# Mutating a minibinder against a RelE/ParE family toxin

The binder covers one face of a helix near the C-terminus of a type II toxin-antitoxin system RelE/ParE family toxin, along with a loop near the toxin's N-terminus. That surface mixes hydrophobic side chains with charged ones.

Target sequence: MARYTITFFRDQGGDEPVYRWLTEELSPVLRRILGFAMNEVLQEEGVDVCGTEYGRQLGDGLFEFRIRGTVGDFIKKPVPVPNPDEKLLLRIFCHAHGDKVILLLAGYDKLANPSKSRQDTEIELARMRLRAWKLGQKRAAKAVSRRRSP

Starting binder, 64 residues: MSEAEELIKEAIDFVEKLFKDEGMSFEVAGRLLAEILRNAGIGDEEQKKALEELERRLERYRRR

Folding the sequences together gives this model.
Amino acid sequence: MARYTITFFRDQGGDEPVYRWLTEELSPVLRRILGFAMNEVLQEEGVDVCGTEYGRQLGDGLFEFRIRGTVGDFIKKPVPVPNPDEKLLLRIFCHAHGDKVILLLAGYDKLANPSKSRQDTEIELARMRLRAWKLGQKRAAKAVSRRRSP
Amino acid sequence: MSEAEELIKEAIDFVEKLFKDEGMSFEVAGRLLAEILRNAGIGDEEQKKALEELERRLERYRRR
Repeated sequence: MARYTITFFRDQGGDEPVYRWLTEELSPVLRRILGFAMNEVLQEEGVDVCGTEYGRQLGDGLFEFRIRGTVGDFIKKPVPVPNPDEKLLLRIFCHAHGDKVILLLAGYDKLANPSKSRQDTEIELARMRLRAWKLGQKRAAKAVSRRRSP
Repeated sequence: MSEAEELIKEAIDFVEKLFKDEGMSFEVAGRLLAEILRNAGIGDEEQKKALEELERRLERYRRR
């Protein structure tokens, strides 16, 4: 059973910007690679990815989940891929809340947008979303505090 | 200053900065601010006041 539940940050309309990024901006092969890595690495390790090539601490409860390499590094023979040497450099900015939830706050394809300024903007967005989410969790927890469940 | 008041102030500052730096439309800026505040559990009245303040700040960028 997975150690964490992966949760997508939701906007006011119920849309999930990281989920939309995965499904509308990433190619099918990159989506598959990132989805597999989320299930097999991020969901099992949480913030512990930061001790590996898959992660980096950003402070204040934010960490980066990193997938870099080539398509061939992640999709092995005999499964054919058109371009196994295609490079990828994908990042998801995350928060591990307690020992149960990994919140996905922003997603970023660094090869598509290599500037440092653009990366800093995505980190800042993730930090703002995290602060908002934490405050909302505190308020939701108060509203439910009278409920008891085994 | 309460944690909610701090978040509202910082969210307005952040969205204004993005508007200036990234060239987003007023509508996109407003939706981003509303997204942040709704996720924080900020009520409709406080959201409305925050959006009005953002609008006031953004109007000065219509000048030369």

The structures are computed, and the effect of each mutation is inferred from them, so nothing here is measured. Each step mutates the template, meaning the best design so far. Mutated positions always belong to the binder.

## The target helix and its neighboring loop

Step 1 is E10R+I36E. E10 forms a salt bridge with target R131, and I36 rests on target M128. When the pair is introduced, predicted binding is greatly weakened, and no reliable complex emerges. Facing arginine with arginine and putting a charge against methionine could each be responsible.

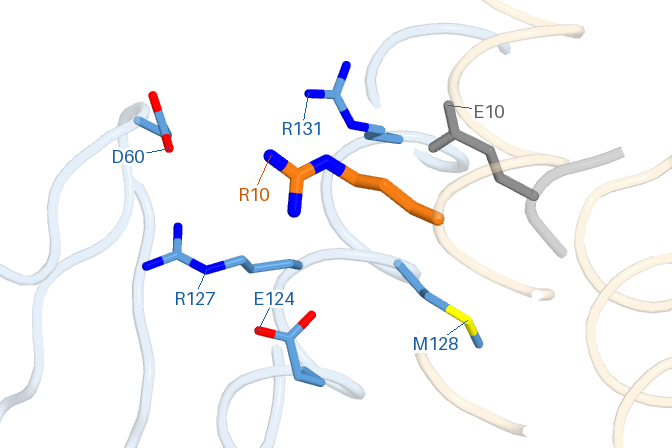
E10R near target M128 and R131, with the old side chain gray, the new one orange and target residues blue. The close-ups each come from a single predicted structure, whose polar contacts are dashed; the text counts only contacts that most of the models share.

Step 2, F14L+I36A, changes the phenylalanine lying across target E124, L125 and M128, plus the isoleucine beside it. As a result, computed affinity drops sharply, and the binder's placement becomes uncertain. Both side chains shrink, which probably leaves M128 poorly covered.

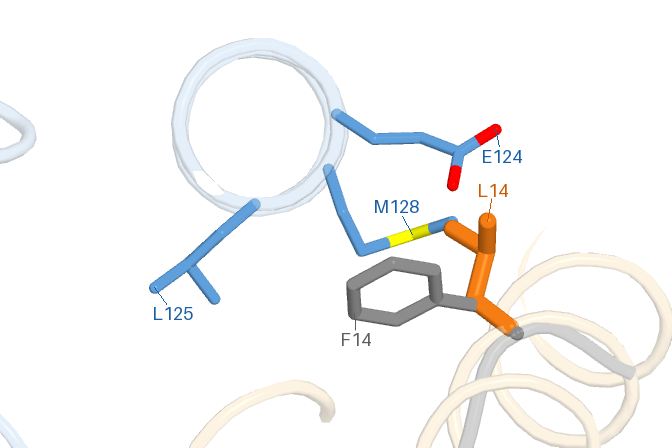
F14L overlaid on the template's pose, with target E124, L125 and M128.

Step 3 is A34D+N39R. A34 grazes target Q12, while N39 sits against target F9. By the model's reckoning, this variant binds more weakly than the template. There is no trustworthy pose to show which new charge matters.

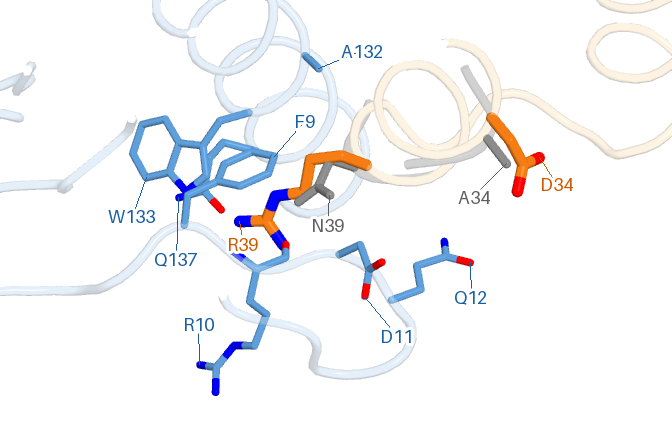
N39R and A34D by the target loop from F9 to Q12.

Step 4 is E3Y+I36L. E3 leans on target L135 and pairs with K138, and I36 contacts M128. The combination is a large predicted loss, with no dependable docking. Tyrosine gives up the salt bridge and leucine changes the branching at 36, so either could explain it.

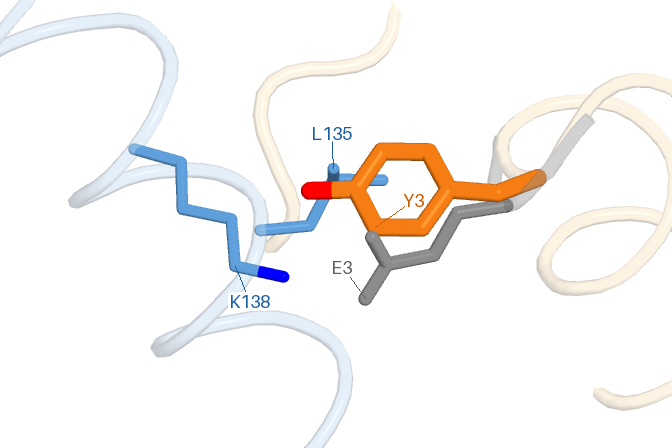
E3Y overlaid on the template's pose, with target L135 and K138.

## The rim of the interface

Step 5 is K20R+R38Q. K20 has no persistent target contact, and R38 lies against target Q12. With these in place, modelled binding improves, and both are carried forward. Neither new residue holds a steady contact here, so the cause is unclear, though removing a positive charge near an arginine-rich target might help.

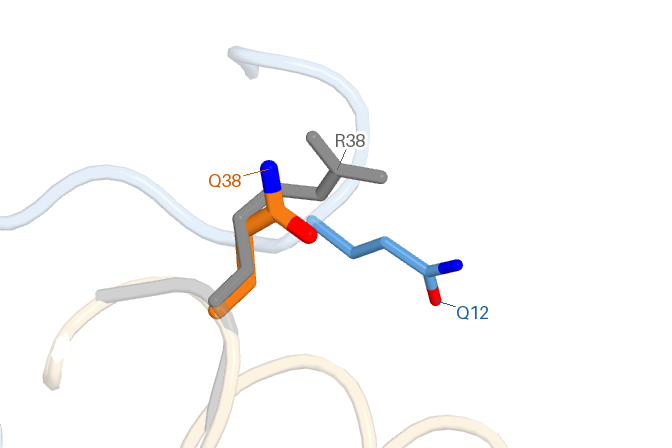
R38Q beside target Q12.

Step 6 is E22N+N39A. In this template, E22 hydrogen bonds to target T121, and N39 touches F9 and bonds to the backbone of target R10. Predicted affinity holds, and the template stays. N22 loses hold of the target while A39 still reaches F9, suggesting that neither hydrogen bond is essential.

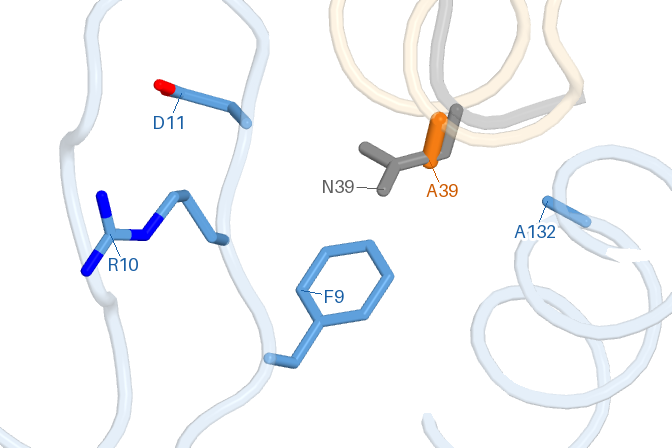
N39A near target F9, R10 and D11.

Step 7 is E6A+E35K. E6 has no regular partner, whereas E35 contacts target F9 and D11 and pairs with R129, despite sharing D11's charge. The model rates this variant a weaker binder. A6 just brushes R131, K35 pairs with target D11 and D15, and N39 shifts its backbone bond from R10 to Q12. The R129 bridge may be worth more than these replacements, although E6A could contribute.

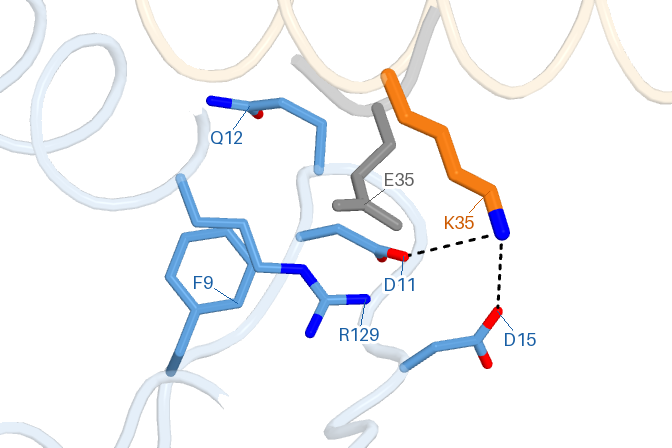
E35K among target F9, D11, D15 and R129.

## Behind and beside the contact face

Step 8, V15G+V28A, trims valines in the first and second helices, neither in steady contact with the target. It is a predicted gain, and both mutations join the template. The new residues also stay off the target, but binder L32 now meets L125 and I36 reaches R129. Less bulk may let the helices settle more snugly, even though glycine usually destabilizes a helix.

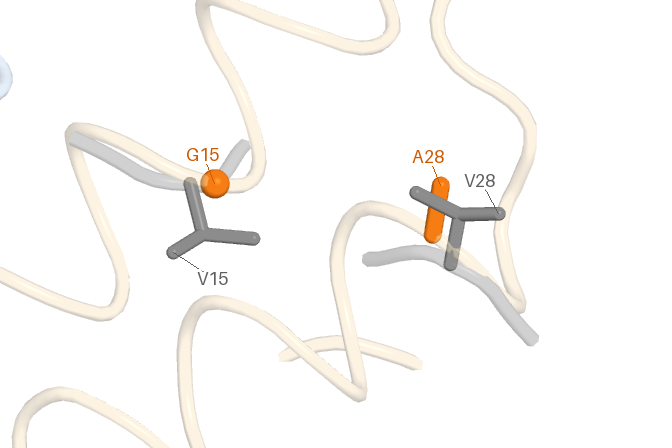
V15G and V28A, with no target residue close enough to draw.

Step 9 is G43P+L58I, in a loop and the third helix, where neither residue engages the target. When they are introduced, computed binding is essentially unchanged, so neither is kept. P43 skims target R139, I58 stays clear, and N39 loses its bond to R10. These peripheral changes seem to matter little.

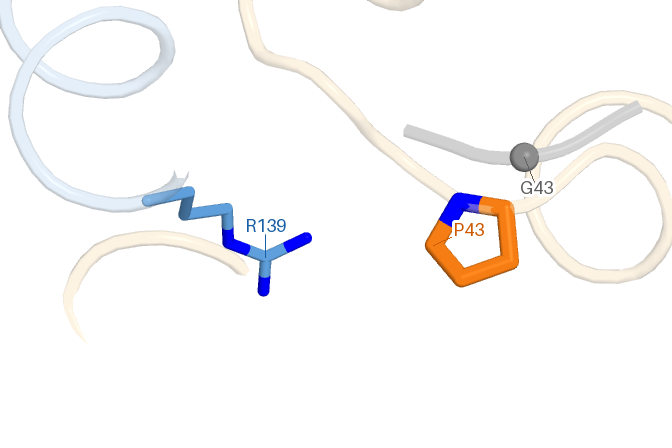
G43P near target R139.

Step 10, M24Y, replaces a loop methionine with no lasting target contact. Expected affinity stays level, and the template is retained. Binder E22 now nestles against T121, but the tyrosine finds no partner, which probably explains the lack of benefit.

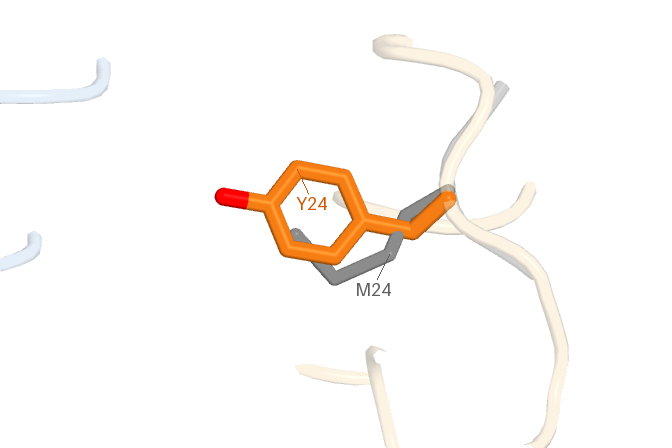
M24Y, with no target residue within drawing range.

## The second helix against the target

Step 11 is S2T+A40G. S2 makes no consistent contact, and A40 fits against target A132 and L135. The variant is predicted to bind about as well as the template and is not adopted. T2 stays free, while G40 only brushes A132, L135, G136 and R139. The E3 contact with L135, the L7 contact with R131 and the N39 bond to R10 also lapse, so some loosening appears tolerable.

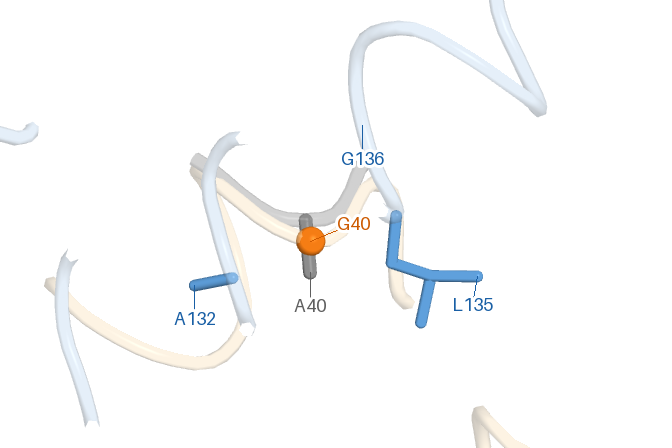
A40G facing target A132, L135 and G136.

Step 12, E35H+A40W, replaces the partner of target R129 and the alanine against A132 and L135. This is a heavy computed loss that leaves no credible pose. Histidine cannot reproduce the salt bridge, and tryptophan is probably too large for a spot where the helices approach closely.

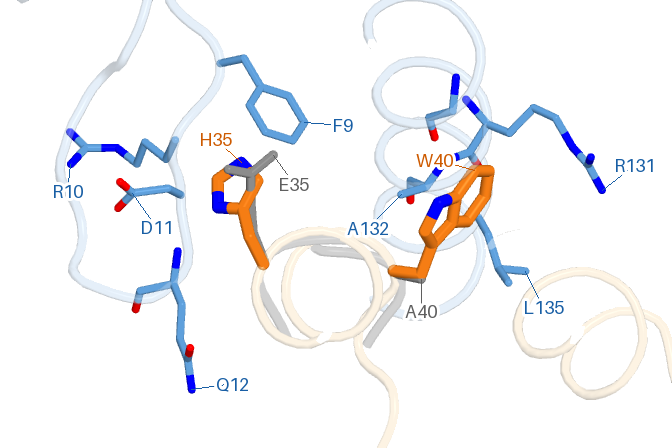
E35H and A40W overlaid on the template's pose, with target F9, D11, A132 and L135.

Step 13 is I36V+A40L. I36 now spans target M128 and R129, next to A40 on A132 and L135. With both mutations, predicted binding is much weaker and the docking is unresolved. Leucine may push the helices apart while valine underfills its site. Every variant that enlarges 40 or replaces I36 has fared badly, but always with a second mutation present.

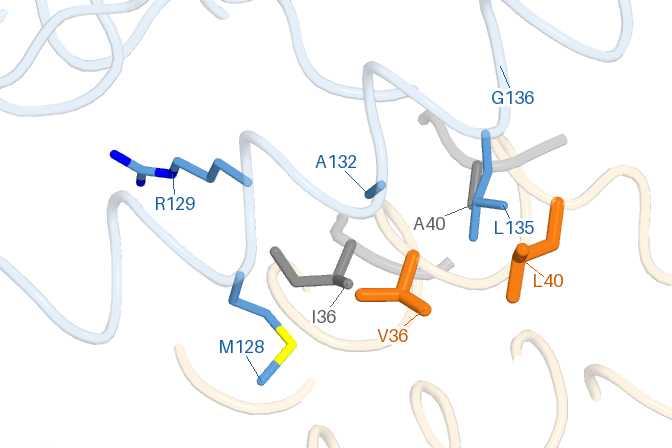
A40L and I36V near target M128, R129, A132 and L135.

Step 14 is A34L alone, at a position that lightly touches target Q12. As a result, modelled affinity increases, and L34 enters the template. The leucine has no steady target contact and N39 loses its R10 bond, so the contacts do not explain the gain. Better packing within the binder is one possibility.

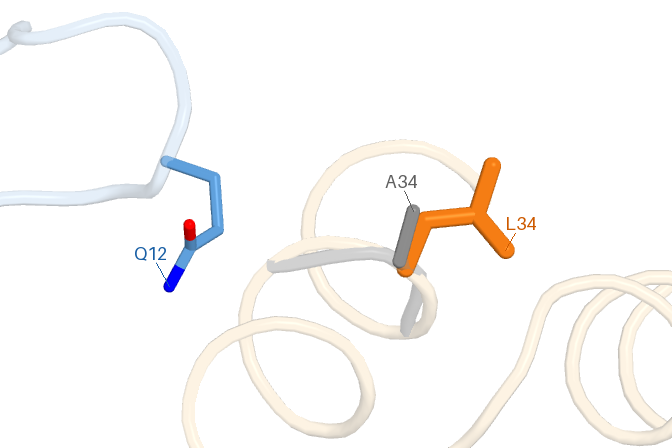
A34L near target Q12.

Step 15 is E35N+N39F. Both original residues touch target F9, and E35 also pairs with R129. By the model's estimate, this variant is a far weaker binder. N35 hydrogen bonds to D11 and F39 spreads over target F9, R10, A132 and W133, but both E35 and I36 lose their links to R129. As in step 7, new contacts apparently fail to make up for that bridge, and the bulky ring may also displace the helix.

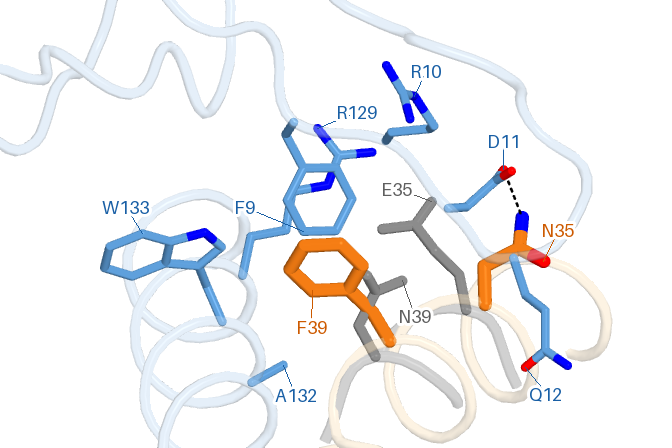
N39F and E35N near target F9, D11, R129 and W133.

## The first helix against the target

Step 16 is E10R by itself, replacing the salt bridge partner of target R131. It is a predicted loss. The arginine lies against M128 and R131, so repulsion likely takes the place of attraction. The drop is smaller than in step 1, hinting that I36E added harm there, although the templates differ.

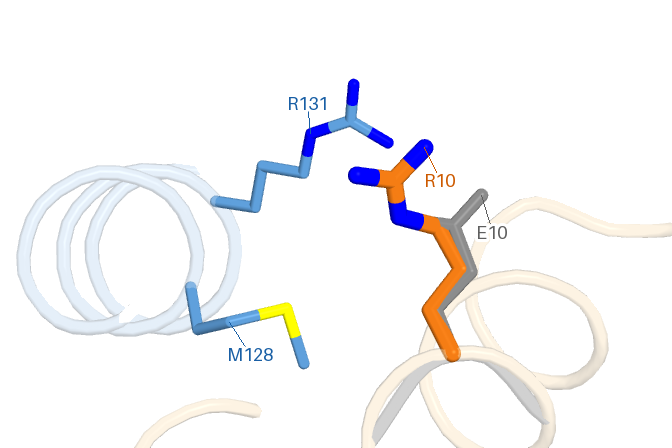
E10R against target M128 and R131.

Step 17 is F14L+Q38R. F14 covers target T121, E124, L125 and M128, and Q38 now rests on Q12 with a backbone hydrogen bond. When both change, computed binding is severely weakened. L14 keeps only E124 and M128, R38 scarcely reaches Q12, and I36 slips off R129. Leucine probably cannot match the ring's breadth, consistent with step 2, but the returning arginine may share the blame.

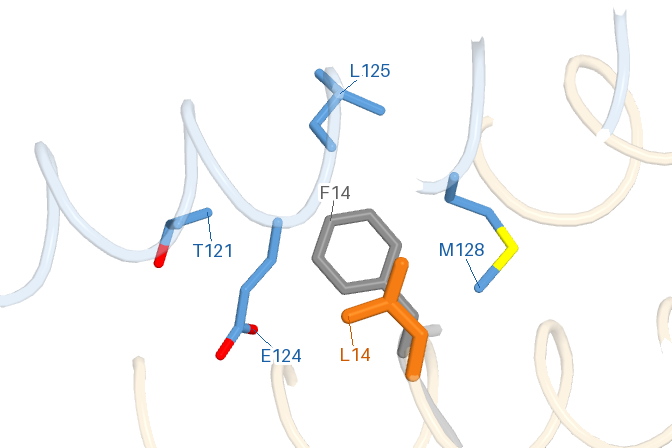
F14L against target T121, E124, L125 and M128.

Step 18 is E6L+L7H. E6 glances off target R131, while L7 lies on R131 and A132. Predicted affinity falls steeply, with no well-defined complex. A polar histidine may suit L7's nonpolar seat poorly, and E6L removes an acid near R131. The two effects cannot be separated.

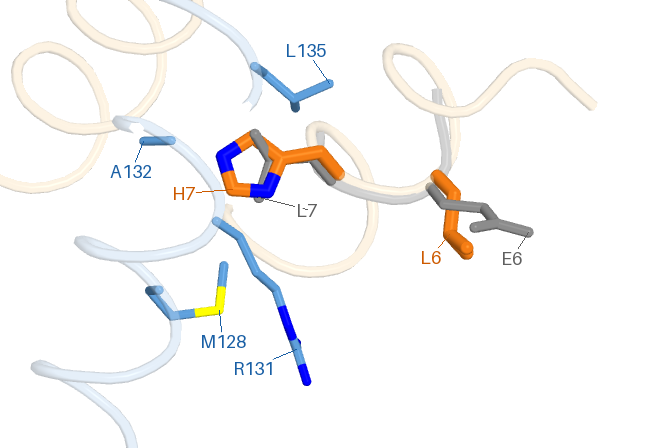
L7H and E6L near target M128, R131, A132 and L135.

## What the target wants

The best design is the step 14 template, carrying V15G+K20R+V28A+A34L+R38Q. It is predicted to bind far better than the start, with a confidently modelled interface.

Final sequence: MSEAEELIKEAIDFGEKLFRDEGMSFEAAGRLLLEILQNAGIGDEEQKKALEELERRLERYRRR

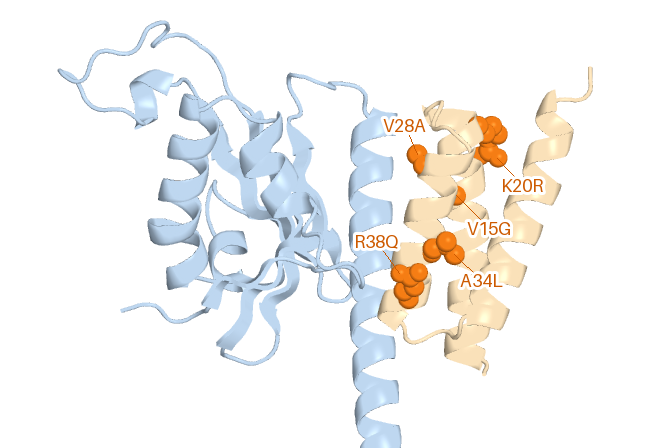
The final complex, with the target pale blue, the binder pale orange and side chains that differ from the start as orange spheres.

The predictions favor a hydrophobic strip on the binder along the target helix. That means a broad aromatic ring at 14 over L125 and M128, isoleucine at 36 on M128 and R129, and leucine at 7 by A132, with L32 adding contact to L125. Position 40 seems to need alanine or glycine.

Around the strip, they favor complementary charges: binder E10 for R131, which has the most direct evidence, and E35 for R129. Binder E3 and K17 also pair with target K138 and E124, though neither is tested alone.

The changes to avoid appear to be bulk at 40, large residues at 39, a positive charge facing R131, and loss of the R129 bridge. The predicted gains come from the rim and from positions off the contact face, with the central side chains left intact.